# Fitting a minibinder to a Shimia DUF3291 protein

A tryptophan stood out at one end of the binding site on the target, a DUF3291 domain-containing protein from Shimia. From there, a largely nonpolar helical surface ran toward a pair of arginines, with strands alongside. Every structure and binding outcome described here was a prediction, with no laboratory measurement behind it.

Target sequence: MVLVAIGAAKLLHWWDMPQFTVLTALSLRQARAMEENLRADVFPHANHFFSLTVWTSPAAMRRFATSGAHRHALKMGSRLTDTSRFHVYWAEEIPRIPDALAEWHTALPEPLRAQVPRDAA

Starting binder, 63 residues: DLEIEIGPNSIRVLLDVEDDLRILFTFVRDDDGDLFFIGRIFEADDGFDEDDEDAIILIYEIN

Computed backbone of the complex, before any changes:
């Protein structure tokens, strides 16, 4: 079993891309440096940026989320993005991106589902 | 360091973030006239390869 965390953010302005990209890069490096991290990716989908991280333990994921570069990125992110819901679930194996998006999408309230279509590129 | 390359339909900016991260920003107009801001994130063991297929790519379509 692996713990999957997937969340979405919509960047408010194109001129925030440089800062957002740097913060993302530092956060990915932090996650990937942790022994318990099995996957750390960020990808664009439906005018949002999705983060996908996969962990062997919930404690490790929580430690990642609340410390270091990621903690700094969260503080700055509230000024750069409209944050969508973050979803955490257990899976048998590291998911493919379409499967993780489907899991995230099923966890959304109905109004938010219209804003981030599951099938849009 | 900061390196800039200007082309007919693009501006490319290469940024070093610490010793082990490099980011390539591309501001580009496609064939339909749409504008994109693209960030490619590279982690280097020994050097950087712009053709690295494992690079993280962030794309923002400018409306």
């Amino acid at each position: 079993m692996v713990l999957v965390a997937i969340g979405a953010a919509k960047l408010l302005h194109w001129w925030d891309m440089p800062q957002f990209t740097v913060l993302t890069a530092l956060s990915l490096r932090q996650a990937r440096a942790m022994e318990e991290n099995l996957r750390a990716d960020v990808f664009p989908h439906a005018n949002h940026f999705f983060s996908l991280t996969v962990w062997t333990s919930p404690a490790a994921m929580r430690r990642f989320a609340t410390s270091g570069a990621h903690r700094h990125a969260l503080k700055m992110g509230s000024r750069l993005t409209d944050t969508s819901r973050f979803h955490v679930y257990w899976a048998e194996e590291i998911p493919r991106i379409p499967d993780a998006l489907a899991e995230w999408h099923t966890a959304l309230p109905e109004p938010l589902r219209a804003q981030v279509p599951r099938d849009a590129a | 360091d900061l390196e800039i390359e200007i082309g007919p339909n693009s501006i490319r900016v290469l940024l070093d973030v610490e010793d082990d991260l490099r980011i390539l920003f591309t501001f580009v107009r496609d064939d339909d006239g749409d504008l994109f801001f693209i960030g490619r994130i590279f982690e280097a063991d020994d050097g950087f390869d712009e053709d690295d297929e494992d690079a993280i790519i962030l794309i923002y379509e400018i409306n």

Initially, the binder's third and fourth strands lay against the target's helical surface, its fifth strand reached target W14, V42 and F49, and its E18 and D20 paired with target R29. Each step modified the working design, meaning the best one so far.

## Step 1: S10T

S10T left predicted binding essentially unchanged and was not kept. Neither serine nor threonine at this second-strand position made lasting contact with the target.

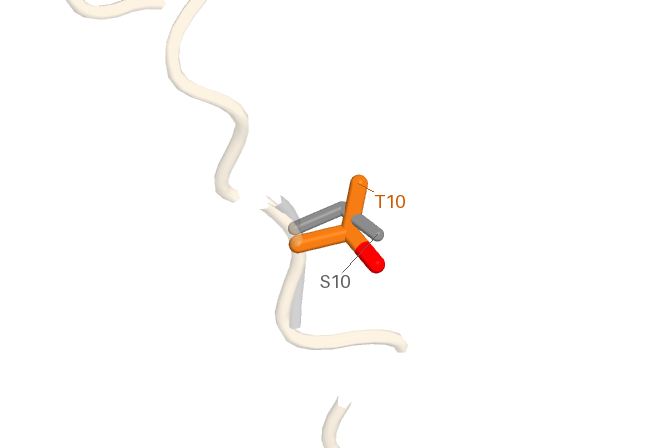
S10T, with the old side chain gray and the new orange; target residues, blue in other close-ups, were too distant to draw. The close-ups each come from a single predicted structure, whose polar contacts are dashed; the text follows the consensus of the predictions, so the two can differ.

## Step 2: L58M

L58M was about level by the score, so leucine stayed. On the fifth strand, both side chains nestled against target F20, T21, T24, V42 and F49. Flexible, nonpolar methionine probably filled the same space.

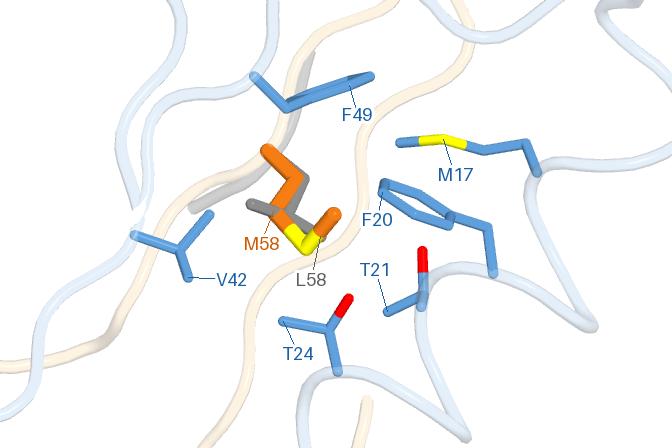
L58M among target M17, F20, T21, T24, V42 and F49.

## Step 3: I59R

I59R made little difference to predicted binding and was dropped. The fifth-strand isoleucine had rested on target P44, whereas arginine only grazed M17, P44 and F49. That packing apparently contributed little.

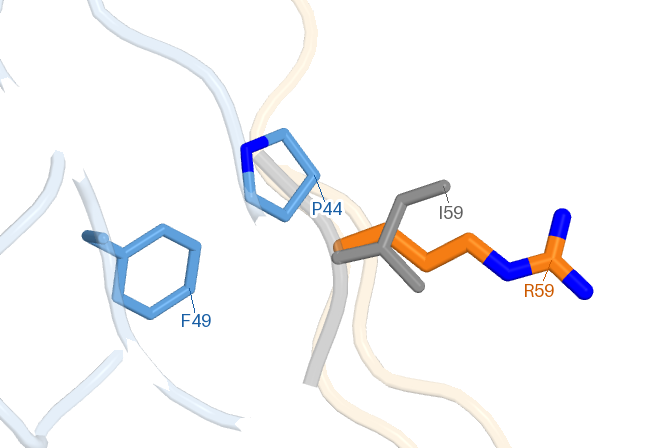
I59R beside target P44 and F49.

## Step 4: I23Y + F37I + Y60F + I62Y

I23Y + F37I + Y60F + I62Y was far inferior by the score. Binder I23 had touched target T21 and V22, while binder F37, Y60 and I62 had gathered around target W14. The variant could not be placed reliably. Reshaping so much packing surface may have spoiled the fit, but no single replacement could be blamed.

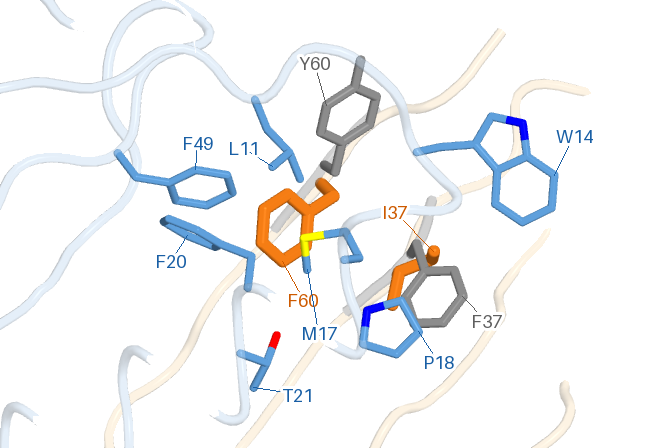
Y60F and F37I overlaid on the earlier pose, near target W14, M17, P18 and F49.

## Step 5: E43Q + L58M

With E43Q + L58M, predicted binding held steady, and neither was retained. On the fourth strand, Q43 formed a hydrogen bond to target R32, which glutamate had only brushed. M58 preserved leucine's contacts, while binder L21 lost target L26.

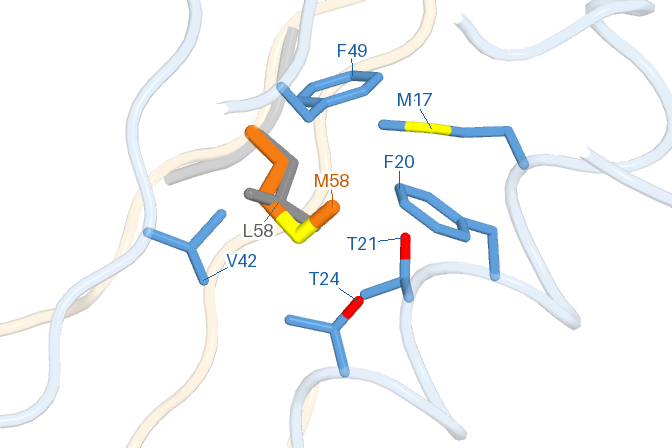
L58M surrounded by target F20, T21, T24, V42 and F49.

## Step 6: D19E + E61K

D19E + E61K improved the modelled interface and entered the working design. Neither loop position 19 nor fifth-strand position 61 steadily touched the target, before or after. Binder V17 and E18 took over from L21 against target L26, and binder D20 lost its salt bridge to target R29. The benefit may have been indirect; the contacts did not settle its cause.

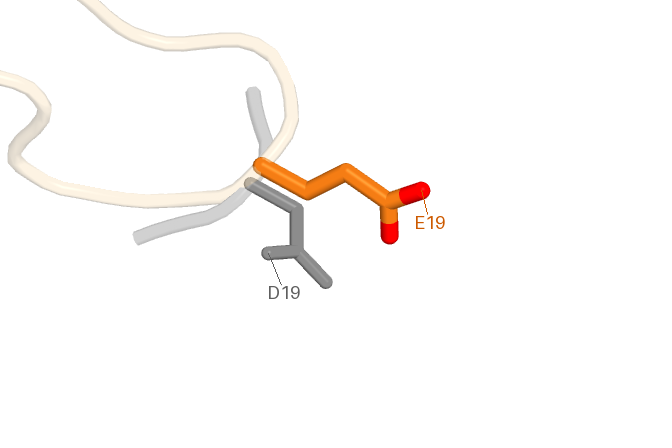
D19E, with no target residue near enough to show.

## Step 7: L15V + D20Y + L58I + I62M

L15V + D20Y + L58I + I62M made binding much less likely, by the model. Binder L15 had skimmed target V22, D20 had made a backbone hydrogen bond with target R29, L58 had occupied its nonpolar pocket, and I62 had met target W14. No dependable arrangement emerged. Isoleucine's branching near the backbone might have suited the pocket poorly, though it was never tested alone.

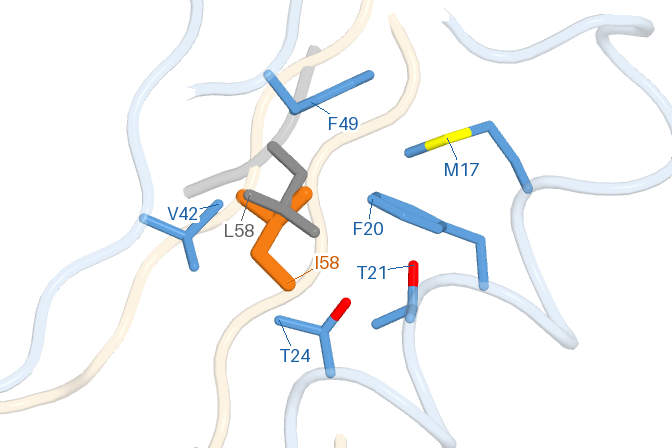
L58I with target F20, T21, T24, V42 and F49.

## Step 8: L58Y

L58Y was predicted to destabilize the complex severely. Leucine had fitted between the target's helix and its strand residues V42 and F49; with tyrosine, the binder's placement became uncertain. Since methionine had been tolerated, the rigid, hydroxyl-bearing ring was probably too bulky or too polar.

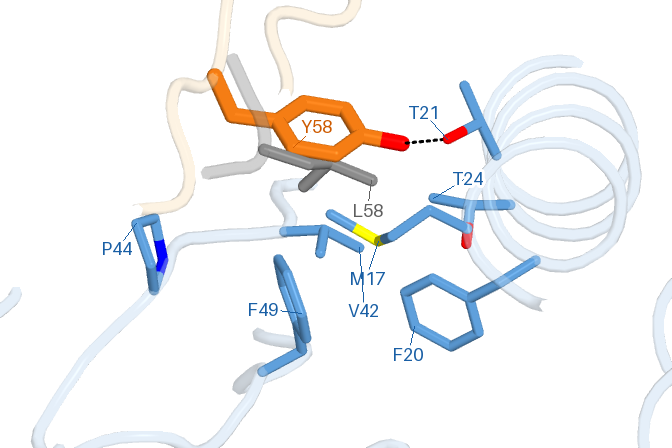
L58Y amid target F20, T24, V42, P44 and F49.

## Step 9: I23Q

I23Q sharply reduced predicted binding. The third-strand isoleucine had covered target T21 and V22, and glutamine yielded no trustworthy complex. Burying an amide without hydrogen-bond partners is costly, which plausibly explained the loss.

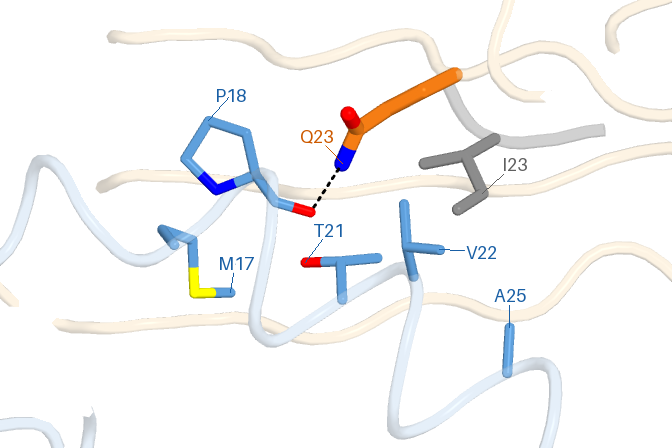
I23Q facing target P18, T21, V22 and A25.

## Step 10: L58S + I62L

The modelled interface deteriorated greatly with L58S + I62L. Binder L58 had filled the pocket by target F20 and F49, and loop residue I62 had leaned on target W14; the new contacts could not be established. Small, polar serine probably left the pocket underfilled, although I62L may have contributed.

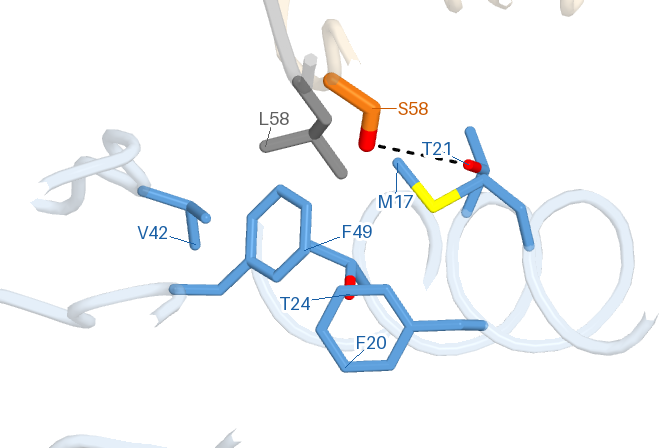
L58S near target F20, T21, T24, V42 and F49.

## Step 11: F25W

F25W was predicted to stabilize the complex and was carried forward. On the third strand, phenylalanine had lain against target P18 and T21. Tryptophan kept the P18 contact and hydrogen-bonded to T21. Binder I41 shifted from target T21 to T24, and binder L58 also let go of T21. The indole likely suited this spot by offering both a flat face for proline and an NH donor for threonine.

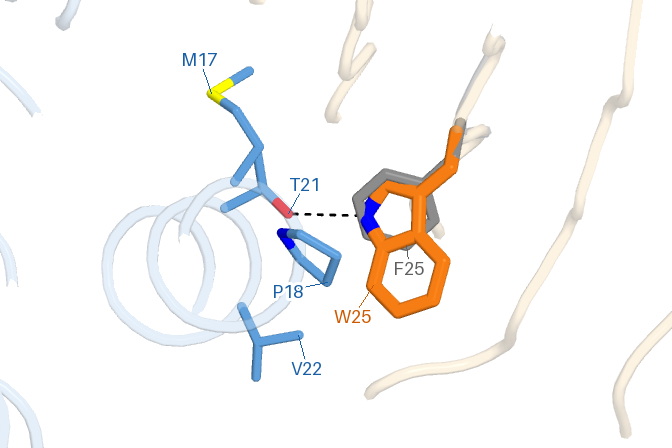
F25W against target M17, P18, T21 and V22.

## Step 12: F36Y + E53P

F36Y + E53P was superior by the score, and both were adopted. Neither fourth-strand position 36 nor loop position 53 engaged the target in either form, so contacts offered no explanation. Proline might have stiffened the loop, but its effect was not isolated.

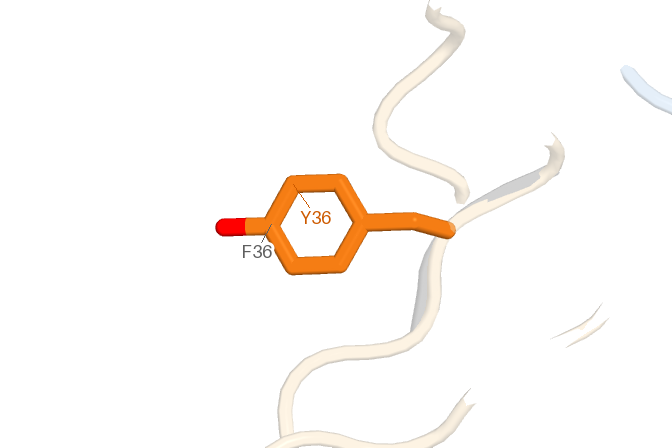
F36Y, with no target residue within drawing range.

## Step 13: D16E + D20H + D54N + I57T

D16E + D20H + D54N + I57T improved predicted binding and joined the working design. Binder positions 16 and 54 remained without steady contacts, and 57 still only skimmed target P44. Loop residue H20 merely brushed target R29, replacing aspartate's backbone hydrogen bond. Meanwhile, binder L21 regained target L26, and binder E43 settled against R29. The set may have helped by repositioning its neighbours.

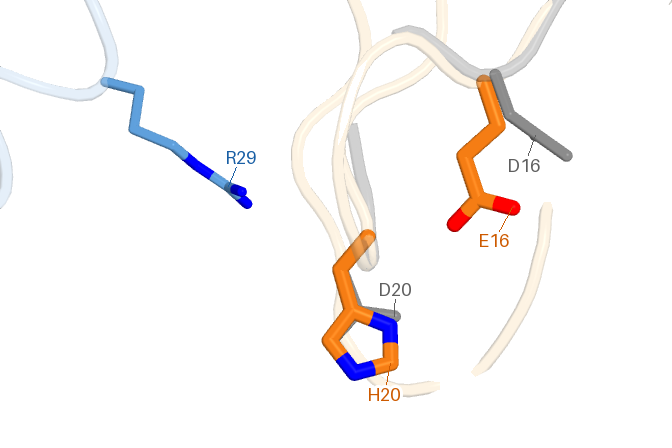
D20H and D16E near target R29.

## Step 14: V17P + E19T + E43N + L58A

By the model, V17P + E19T + E43N + L58A was far less likely to bind. Binder V17 had contacted target V22, E19 and E43 had engaged target R29, and L58 had sat against target F20, V42, F43 and F49. No reliable binding geometry remained. Proline can disrupt a strand and alanine can leave a cavity, so several causes were plausible.

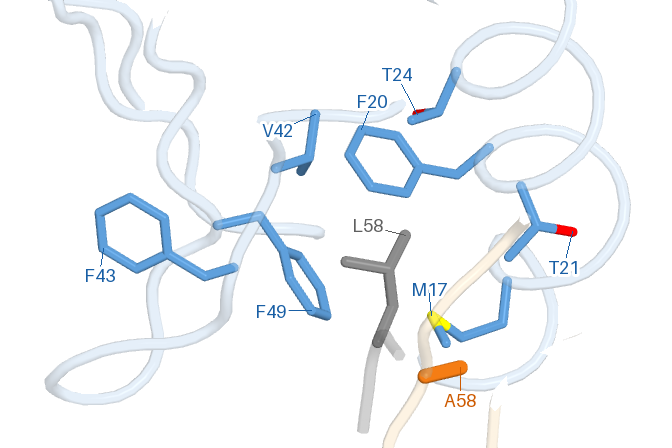
L58A superimposed on the earlier pose, among target F20, V42, F43 and F49.

## Step 15: E18L + E43K

E18L + E43K greatly reduced predicted binding. Second-strand E18 had touched target L26 and formed a salt bridge with R29; leucine simply rested against R29. Binder E43 had paired with target R29 and R32, whereas lysine found no steady partner. Binder E19 also lost its backbone hydrogen bond to R29. Losing charge complementarity probably outweighed new packing by binder W25 and I41.

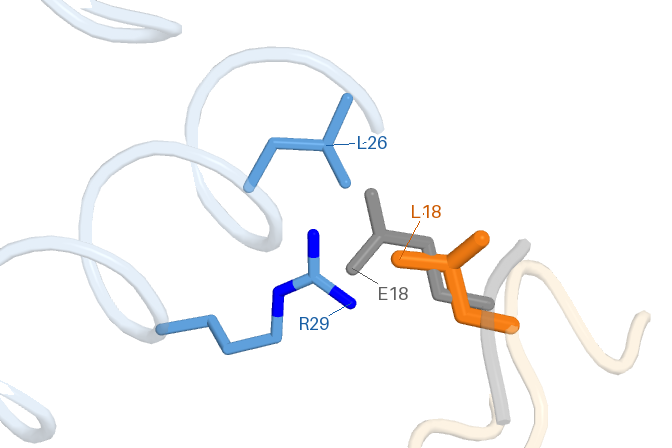
E18L beside target L26 and R29.

## Step 16: I41G + I59V

I41G + I59V was inferior by the score. Fourth-strand I41 had covered target T24 and A25, but glycine scarcely reached A25. Binder position 59 stayed peripheral, and W25 switched its hydrogen bond from target T21 to the P18 backbone. Because position 59 had earlier tolerated arginine, the missing side chain at 41 seemed the likelier cause.

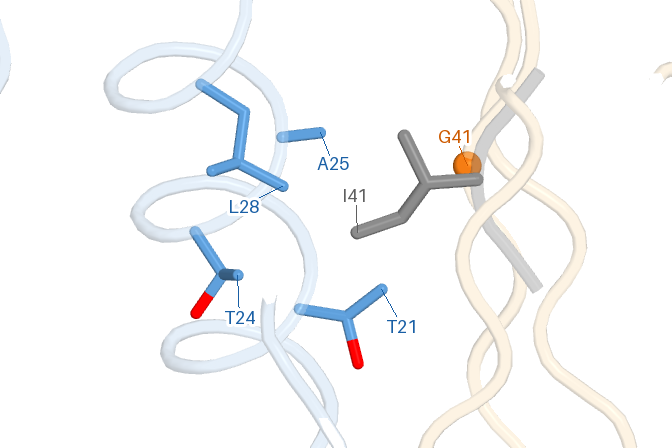
I41G opposite target T21, T24, A25 and L28.

## Step 17: E43S

E43S left predicted binding about the same and was not adopted. Serine gave up the salt bridges to target R29 and R32, retaining only a glancing contact with R32. Those bridges therefore seemed dispensable, suggesting that step 15 had suffered from losing binder E18, placing lysine near the arginines, or both.

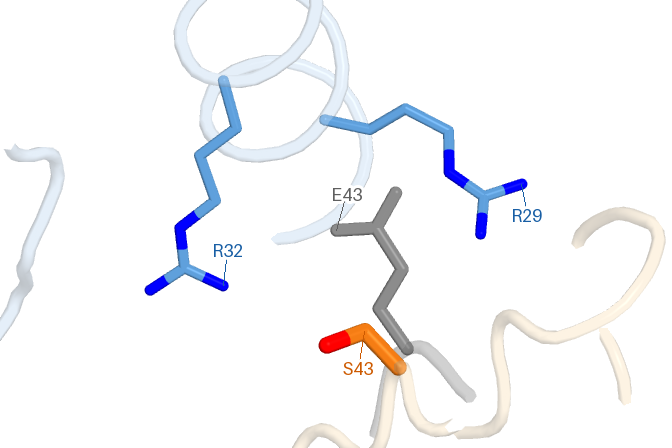
E43S next to target R29 and R32.

## Step 18: H20E + F37W

With H20E + F37W, the modelled interface deteriorated severely. Binder H20 had hardly met target R29, whereas fourth-strand F37 had fitted against target W14, M17 and P18. The variant had no convincing placement. Tryptophan may have overcrowded that patch, although an effect of H20E could not be excluded.

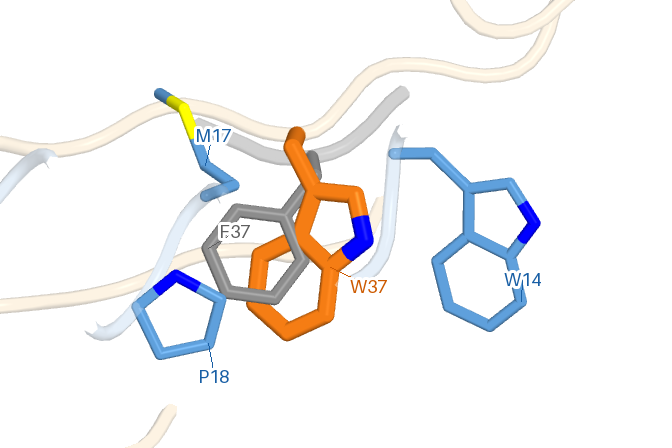
F37W by target W14, M17 and P18.

## The resulting design

The best design came from step 13 and was far superior to the start by the score, with a confidently modelled interface. It carried D16E + D19E + D20H + F25W + F36Y + E53P + D54N + I57T + E61K.

Final sequence: DLEIEIGPNSIRVLLEVEEHLRILWTFVRDDDGDLYFIGRIFEADDGFDEDDPNAITLIYKIN

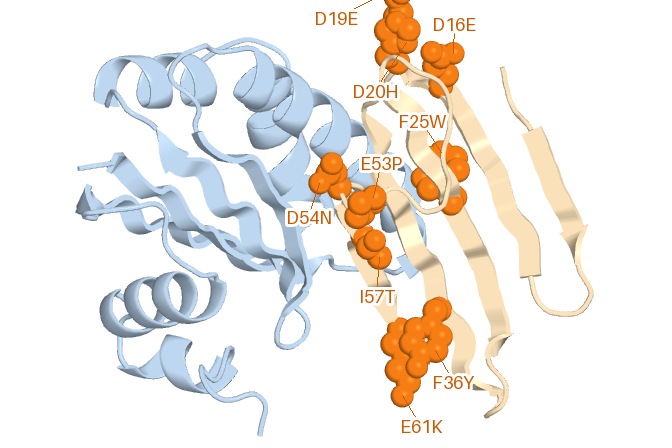
The final complex, with the target pale blue, the binder pale orange and altered side chains as orange spheres.

## What this target wanted

The predictions favored a nonpolar strand face, with binder L21, I23 and I41 along the target helix and F37, Y60 and I62 around target W14. Binder position 58 suited leucine or methionine against target F20, V42 and F49. Tryptophan at 25, combining packing with a hydrogen bond to target T21, was the only replacement predicted to help on its own. At the charged edge, the favored designs kept acidic E18 beside target R29, while position 43 accepted neutral polar residues.

The predictions disfavored glutamine at 23 and tyrosine at 58. Less conclusively, combined replacements argued against shrinking 41 or 58, resizing F37, and trading the binder's acids for nonpolar or positive side chains beside the target's arginines.